Mutational analysis of a nanobody designed against a MarR family regulator

The target was a MarR family transcriptional regulator from Actinomycetes.

Target sequence: MNGDAPTSLAVRLRQAEAAIRGRLLPVLVEHGLSMEHWRIVAVVDDHPGIGMSSVAAAAVVPAATLTRHMDKLVELGLVVRHVDPADRRRVVVALSPRGRDLAALLRAEERLAAHPAALEVTGADTHLQVTG

Starting nanobody, numbered sequentially along the chain: QVQLVESGGGLVQAGGSLRLSCAASGAYSSLTVMTWFRQAPGKEREFVAAVSVRTGSTTYLPSVKGRFTISRDNAKNTVYLQMSSLKPEDTAVYYCGGESYSSGFFGKPETYWGQGTQVTVSS

Backbone model:
């Protein structure tokens, strides 16, 4: 009776998270990264040029630890950080080419970890689009 | 930028095997995930199997796990679905899909689909 999933949404989300973590962990460990590092990279990938002040909330990481994480990502050559030319008080970040390659790899693993049912929970693209 | 063409479908008896191919033309190296879906008459499309182009990691619909194998040959820009122990319920149009995050807009993947290939399994 494996098709039955009567559990709460919170339980299903935790199960999906565990599956994703299991797929990502080998790649993350190989690169010396944590899930928090991945969340930061994913947010930056989604929003090139995002200000540092916005990253912690968007990536759901503690603000107190953000600078340390970002320093490591820059040291590893995955993120480029610079002062916004339009506002010298603002520091902005984007992925390097190497960071974009790593993000693509990790997104592929996330996609593989998520069953179509898990994608339905988030409301993400679950419909096929036929191109002719 | 990428076109996908499926082939290898046909009529086969239950218990038989087929190998589907999905050939990509254009920027195959930009693809990150290749996926097979299927759609039987009167039903919604159903995920079958996916593979990471770069790592070879795979995932499968539970009902086909152990019977179907997805693989890639990056030298030929081709992804395969080896189907064995076929059952009448595997009858469907099989579609190949591809996703590219490196060419995607604002982190959203660009997606590509083939036109499908018919698989019919007789009892």
């Amino acid at each position: 009776m494996n098709g039955d999933a009567p559990t709460s949404l919170a339980v299903r989300l935790r199960q999906a998270e565990a599956a994703i973590r299991g797929r990502l962990l080998p790649v993350l460990v190989e690169h010396g990264l944590s899930m928090e590092h991945w969340r930061i990279v994913a947010v930056v990938d989604d929003h090139p040029g995002i200000g540092m002040s916005s990253v912690a909330a968007a990536a759901v990481v503690p603000a107190a630890t953000l600078t340390r994480h970002m320093d490591k990502l820059v040291e590893l050559g995955l993120v480029v950080r610079h002062v916004d030319p339009a506002d010298r008080r603002r520091v902005v970040v984007a992925l390097s080419p190497r960071g974009r390659d790593l993000a693509a790899l990790l997104r592929a693993e996330e996609r593989l970890a998520a069953h179509p049912a898990a994608l339905e929970v988030t409301g993400a693209d679950t419909h096929l689009q036929v191109t002719g | 930028q990428v076109q996908l063409v499926e082939s290898g479908g046909g009529l086969v008896q239950a218990g038989g095997s087929l190998r589907l191919s999905c050939a990509a033309s254009g920027a195959y190296s930009s693809l990150t995930v290749m996926t097979w879906f299927r759609q039987a008459p009167g039903k919604e499309r159903e995920f079958v199997a996916a593979v990471s182009v770069r790592t070879g990691s795979t995932t499968y619909l539970p009902s086909v796990k152990g019977r179907f194998t997805i693989s890639r040959d990056n030298a030929k820009n081709t992804v395969y679905l080896q189907m064995s122990s076929l059952k009448p319920e595997d009858t469907a149009v099989y579609y190949c899909g591809g996703e590219s995050y490196s060419s995607g807009f604002f982190g959203k993947p660009e997606t590509y689909w083939g036109q499908g290939t018919q698989v019919t399994v007789s009892s």

All structures and binding outcomes described here were computed predictions, with no experimental measurements behind them.

The first mutant carried G107S and was built on the starting design, the initial template. Binder G107, in CDR3, only grazed target D46 and R107. The mutant was predicted to bind about as tightly as the template, which was retained. S107 made no lasting contact, and the pose shifted so that binder Y101 gained a hydrogen bond to target D45 while binder V33 left target R111. The gain and loss may have offset each other.

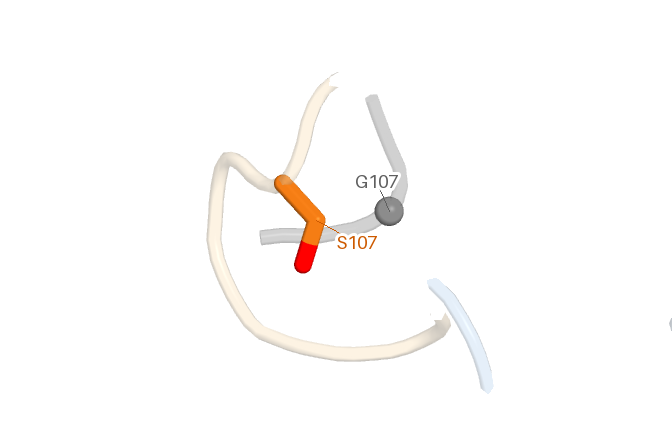
G107S is shown with the old binder laid onto the new pose, the old side chain gray and the new one orange; target residues, blue in other close-ups, are too distant to appear. Dashes in these pictures mark polar contacts in a single prediction; the text follows the consensus of the predictions, so the two can differ.

T58Y+Y101E altered two loops. In CDR2, the backbone of T58 had hydrogen-bonded to target R23, and in CDR3, Y101 had rested against target R107. The pair fell far below the template in predicted binding and was discarded. No reliable pose emerged. Removing an aromatic ring from beside the arginine may have been costly, but the two mutations could not be separated.

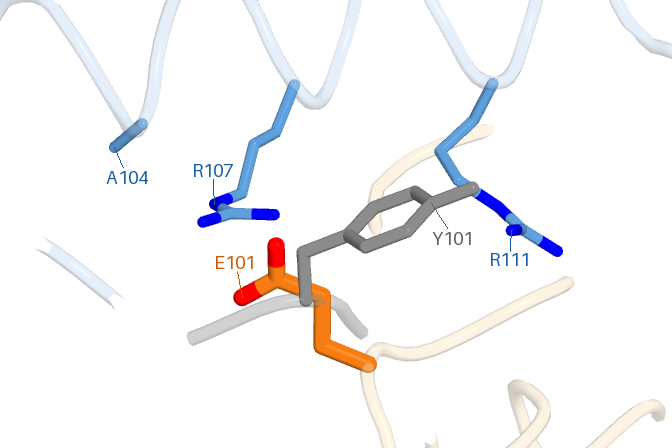
Y101E is shown with target A104, R107 and R111.

S52W enlarged a CDR2 residue that had lightly touched target A108, E109 and L112. It made the predicted interaction far weaker, and the mutant could not be placed with confidence. The serine lay close to a target helix, where there was probably too little room for an indole ring.

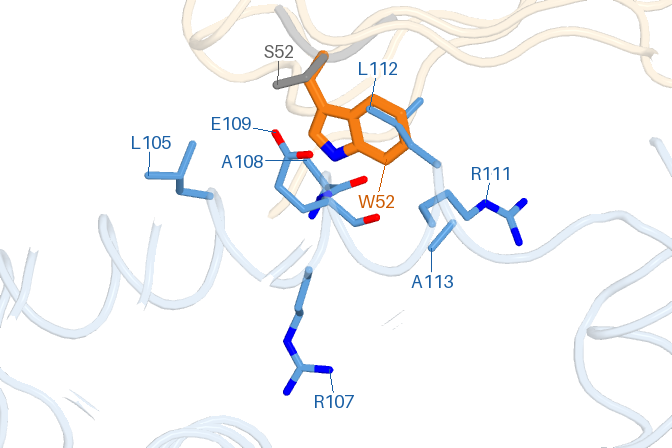
S52W is shown laid onto the earlier design's pose, among target residues including A108, E109 and L112.

S57N+E99F replaced CDR2 residue S57, which had hydrogen-bonded to target E109, and CDR3 residue E99, which had lain against target R111 in a salt bridge. This sequence was expected to bind much more loosely and gave no dependable pose. Phenylalanine cannot form a salt bridge, and asparagine has a different reach from serine, so either change could have been responsible.

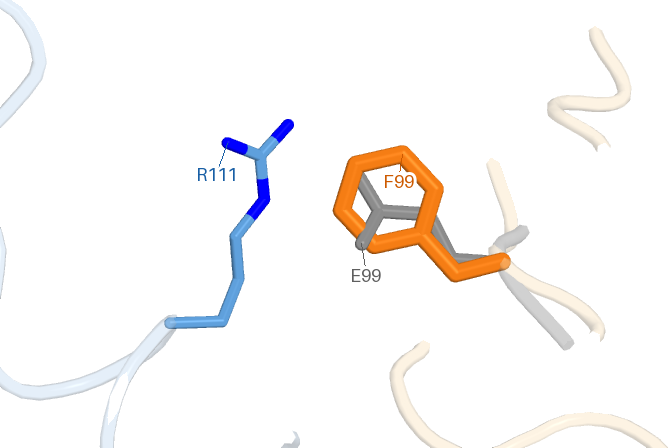
E99F is shown laid onto the earlier design's pose, beside target R111.

E99W+F106I changed the same partner of target R111 along with CDR3 residue F106, which had brushed target D46. In the prediction, the combination greatly underperformed the template. Its contacts could not be assigned. Loss of the charge pair was again a plausible cause, although tryptophan's bulk or the second mutation could also have contributed.

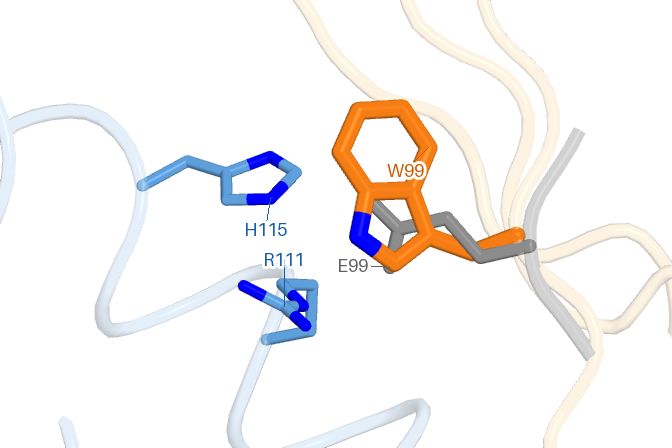
E99W is shown with target R111 and H115.

S52N+R54H lay entirely in CDR2, where S52 had skimmed target A108, E109 and L112, and R54 had leaned on target L105. Relative to the template, the modelled interaction was weaker. Without a trustworthy pose, crowding by the larger asparagine remained only one possible explanation.

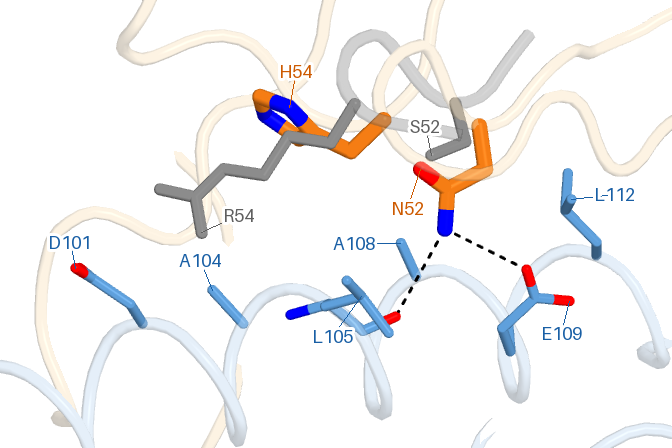
S52N+R54H is shown with target D101, A104, L105, A108, E109 and L112.

R54L changed only the arginine lying against target L105. This mutant was predicted to bind more tightly and became the template. L54 packed against both A104 and L105 of the target, and in CDR3, binder G104 gained a backbone-to-backbone hydrogen bond with target D45. Leucine probably suited the nonpolar patch because it could cover it without bringing along a charged group that favors water.

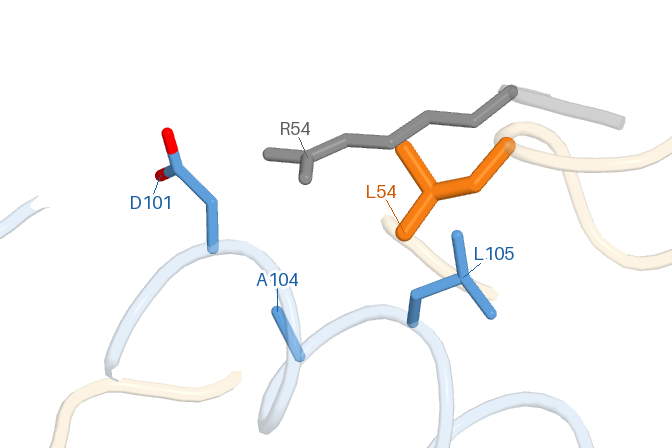
R54L is shown with target D101, A104 and L105.

S57K put a lysine in place of the serine that had hydrogen-bonded to target E109. Its computed binding stood far below that of the new template, and no convincing pose was found. Although lysine can pair with glutamate, the result suggested that this site needed a short hydrogen-bonding side chain more than an opposite charge.

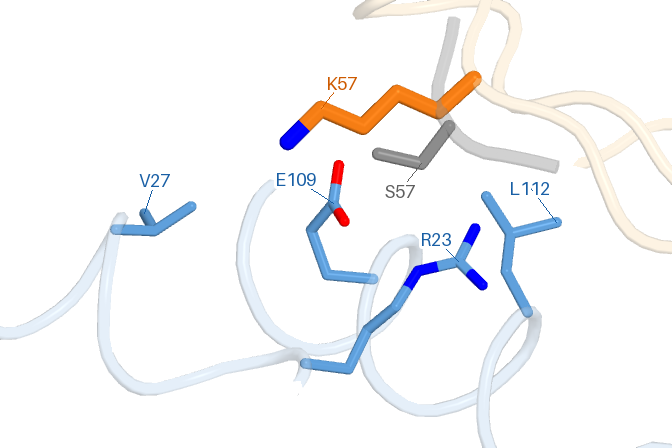
S57K is shown with target R23, V27, E109 and L112.

S103D added a negative charge at a CDR3 position that had sat against target D45. It made the predicted interaction much weaker. D103 held no stable contact, and the pose moved, breaking the backbone hydrogen bonds from binder G104 to target D45 and from binder G107 to target D46. Repulsion from these adjacent target aspartates was the likely cause.

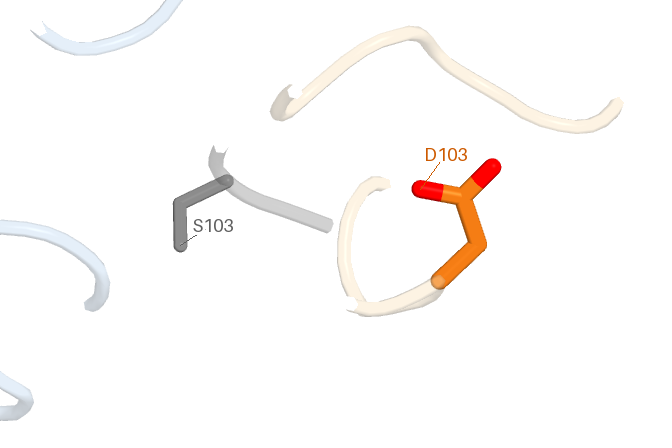
S103D is shown with the old binder laid onto the new pose and no target residue near enough to draw.

T55R lengthened a CDR2 residue that had contacted target L105 and hydrogen-bonded to target E109. The resulting sequence bound more tightly in the model and was carried forward with R54L. R55 lay across target V27, L105 and E109 and formed a salt bridge with target E30. Arginine appeared to fit this mixed surface, with its aliphatic stem covering nonpolar residues and its charged tip reaching an acid beyond the range of threonine.

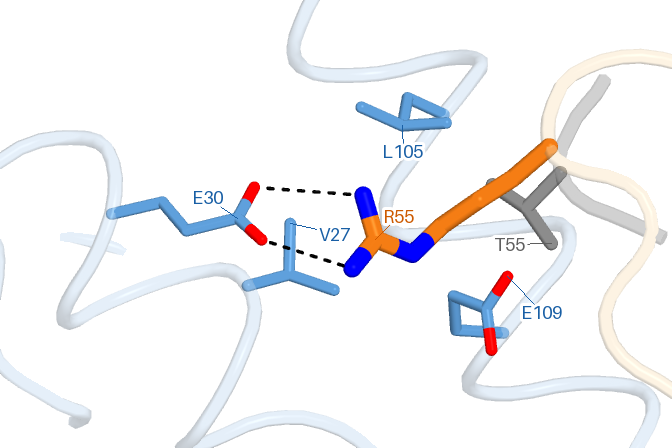
T55R is shown with target V27, E30, L105 and E109.

T58S+S102R altered binder T58, whose backbone had bonded to target R23, and CDR3 residue S102, which had no persistent target contact. The pair outperformed the template in predicted binding, and both mutations were kept. S58 preserved the backbone hydrogen bond, R102 found no steady partner, and binder F106 settled against target D46. The contacts at the mutated positions did not explain the gain, and neither mutation could be credited alone.

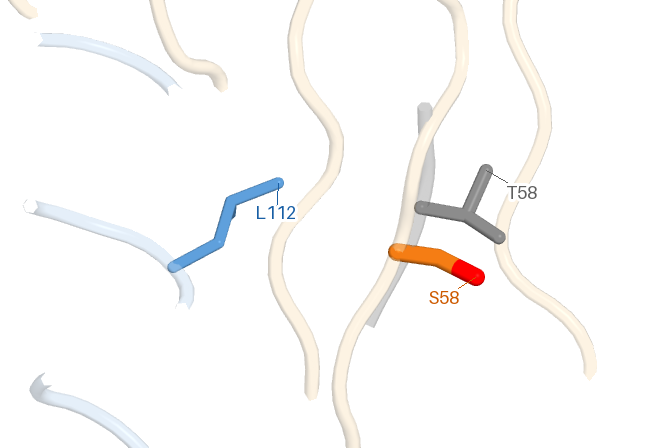
T58S is shown with target L112.

E99L exchanged the glutamate that had packed and formed a salt bridge with target R111 for a nonpolar residue of similar size. This weakened the modelled interaction, and the template stayed. L99 made only glancing contact with that arginine. In the shifted pose, binder framework residues F37 and F47 met target L119 and binder Y95 met target L128, but binder V33 lost target R111 and F47 lost target H115. The new hydrophobic contacts apparently did not make up for the lost charge pair and packing.

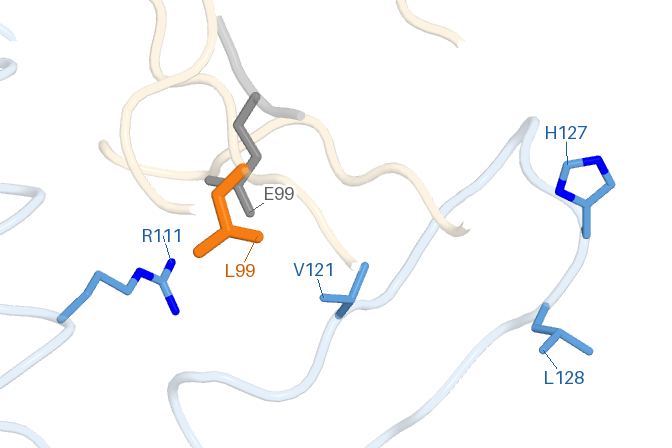
E99L is shown with target R111, V121, H127 and L128.

G107S was then tested on the current template, in which binder G107 had no consistent target contact. The mutant was predicted to bind with essentially unchanged tightness and was not adopted. S107 also stayed free of the target, while the pose shifted and binder F106 came away from target D46. This suggested that the F106 contact contributed little by itself.

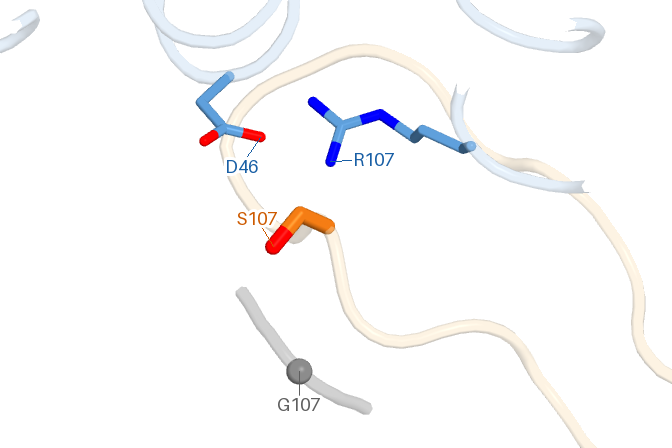
G107S is shown near target D46 and R107, with the old binder laid onto the new pose.

S52R placed a long, positive side chain where serine had made marginal contact with target A108, E109 and L112. Its predicted binding fell far short of the template's, and its pose was uncertain. Together with the tryptophan and asparagine mutants, it pointed to limited space at binder position 52, even for a residue complementary in charge to target E109.

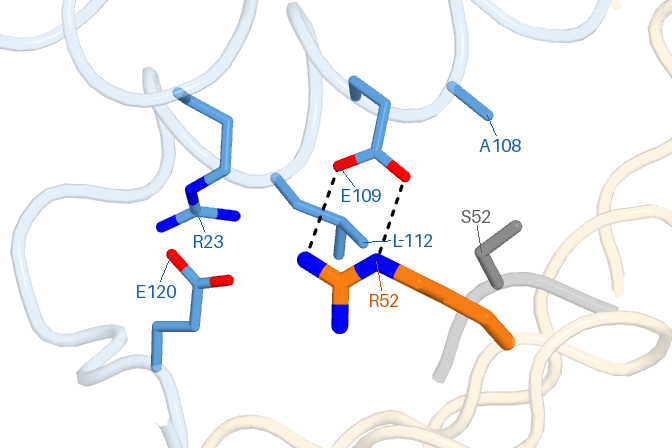
S52R is shown with target R23, A108, E109, L112 and E120.

E99L+G104S replaced both the salt-bridge partner of target R111 and the CDR3 glycine whose backbone had bonded to that of target D45. The mutations made the computed interaction weaker. L99 still packed against target R111, without the charge pairing, and S104 only brushed target R100. As the pose moved, binder Y101 and S103 lost their hydrogen bonds to target D45, and binder F106 left target D46. Glycine may have allowed a loop shape that serine disfavors, but E99L had been detrimental alone, so the share of G104S was unclear.

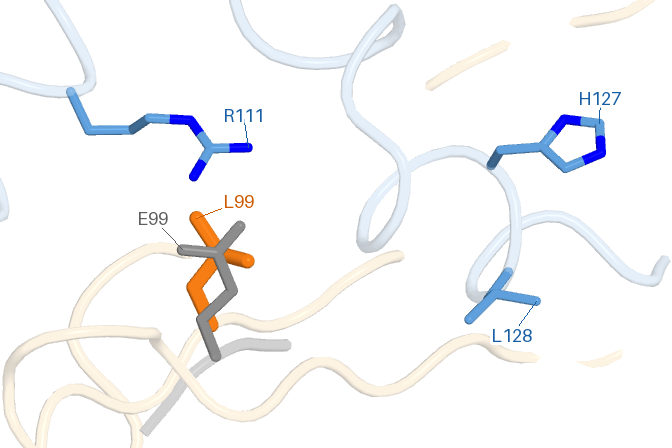
E99L is shown with target R111, H127 and L128.

L54V+R55Q shortened two neighbors in CDR2. L54 had covered target A104 and L105, while R55 had spanned target V27, L105 and E109, forming salt bridges in this template with both E30 and E109. The sequence was predicted to bind far more loosely. Each new residue retained only target L105, and a change in pose broke the hydrogen bonds from binder Y101, S103 and G104 to target D45. Reduced nonpolar coverage and the missing charge could both have mattered.

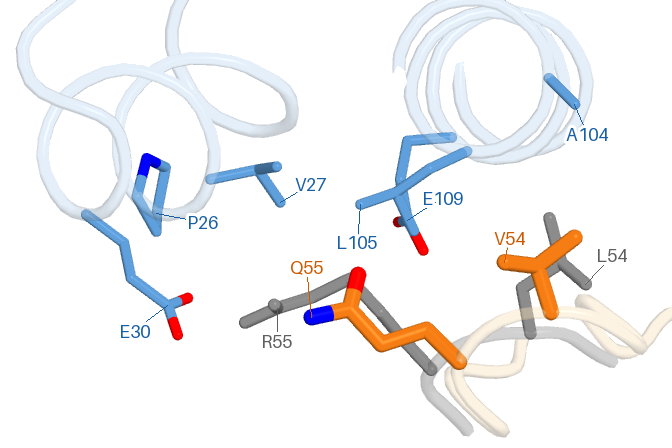
L54V+R55Q is shown with target P26, V27, E30, A104, L105 and E109.

T59I made a CDR2 residue that had rested on target L112 larger and more hydrophobic. The mutant trailed the template by a wide margin in predicted binding. I59 touched target L112 and H115, and binder F47 reached target A117. However, the pose shifted, binder E99 no longer packed against target R111, and binder Y101 and S103 lost their hydrogen bonds to target D45. The extra local packing seemed to come at the expense of the CDR3 contacts.

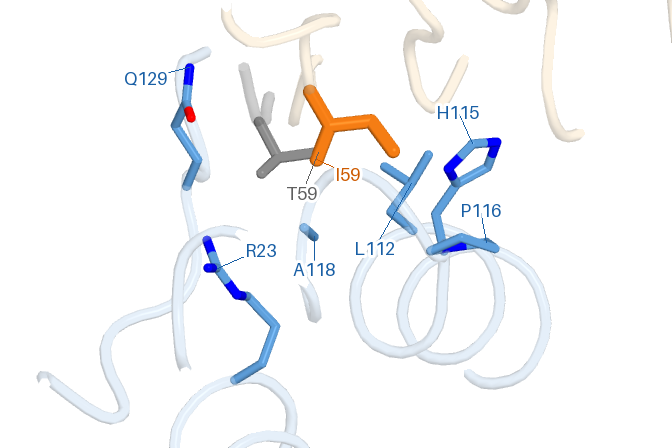
T59I is shown among target residues including R23, L112, H115 and P116.

R55Y substituted an aromatic ring for the arginine that had lain over target V27, L105 and E109 and paired with target E30 and E109. Relative to the template, it made the predicted interaction far weaker. Y55 kept the same packing partners but formed no salt bridge. In the altered pose, binder S52 hydrogen-bonded to target E109, binder F47 traded target H115 for P116 and L119, and binder F106 lost target D46. Because the local packing survived, the positive charge was probably central to arginine's advantage.

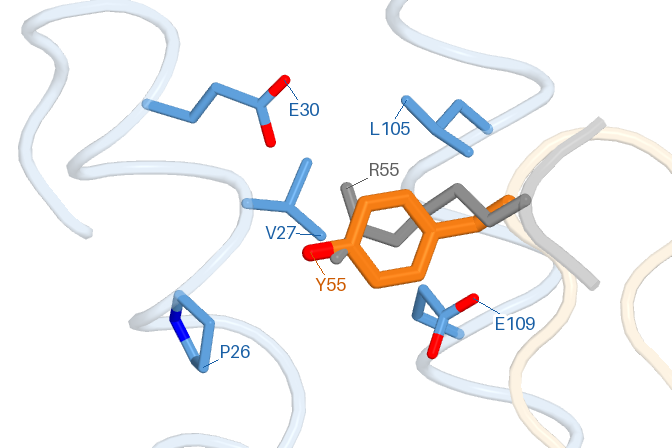
R55Y is shown with target P26, V27, E30, L105 and E109.

The best design overall carried R54L+T55R+T58S+S102R. It was predicted to bind far better than the starting nanobody, with moderate confidence in the modelled interface.

Final sequence: QVQLVESGGGLVQAGGSLRLSCAASGAYSSLTVMTWFRQAPGKEREFVAAVSVLRGSSTYLPSVKGRFTISRDNAKNTVYLQMSSLKPEDTAVYYCGGESYRSGFFGKPETYWGQGTQVTVSS

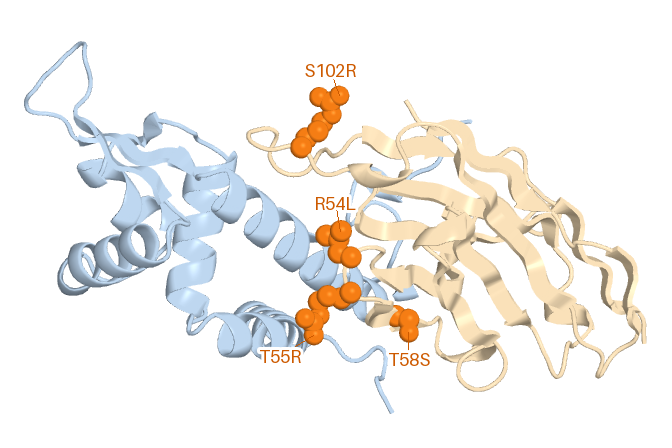
The whole final complex is shown with the target pale blue, the binder pale orange and the side chains that differ from the start as orange spheres.

Taken together, the predictions favored a CDR2 with leucine at position 54, covering target A104 and L105, and arginine at 55, lying over target V27 and L105 and pairing with E30 and E109. The nearby binder residues were best kept small: serine at 52, serine at 57 for the hydrogen bond to target E109, and threonine at 59 against target L112. Position 58 held target R23 through its backbone with either serine or threonine. In CDR3, the preferred arrangement was glutamate at 99 opposite target R111, with Y101, S103 and the backbone of G104 hydrogen-bonded to target D45. Binder V33 in CDR1 added packing against target A108 and R111, and framework residues F37, R45 and F47 met target L128, V130 and H115, respectively.

The predictions disfavored larger side chains at binder positions 52, 57 and 59, uncharged residues at 55, hydrophobic replacements at 99, and an acid at 103 beside the target's aspartates. They favored added hydrophobic contact only where the salt bridges and the CDR3 hydrogen bonds remained in place.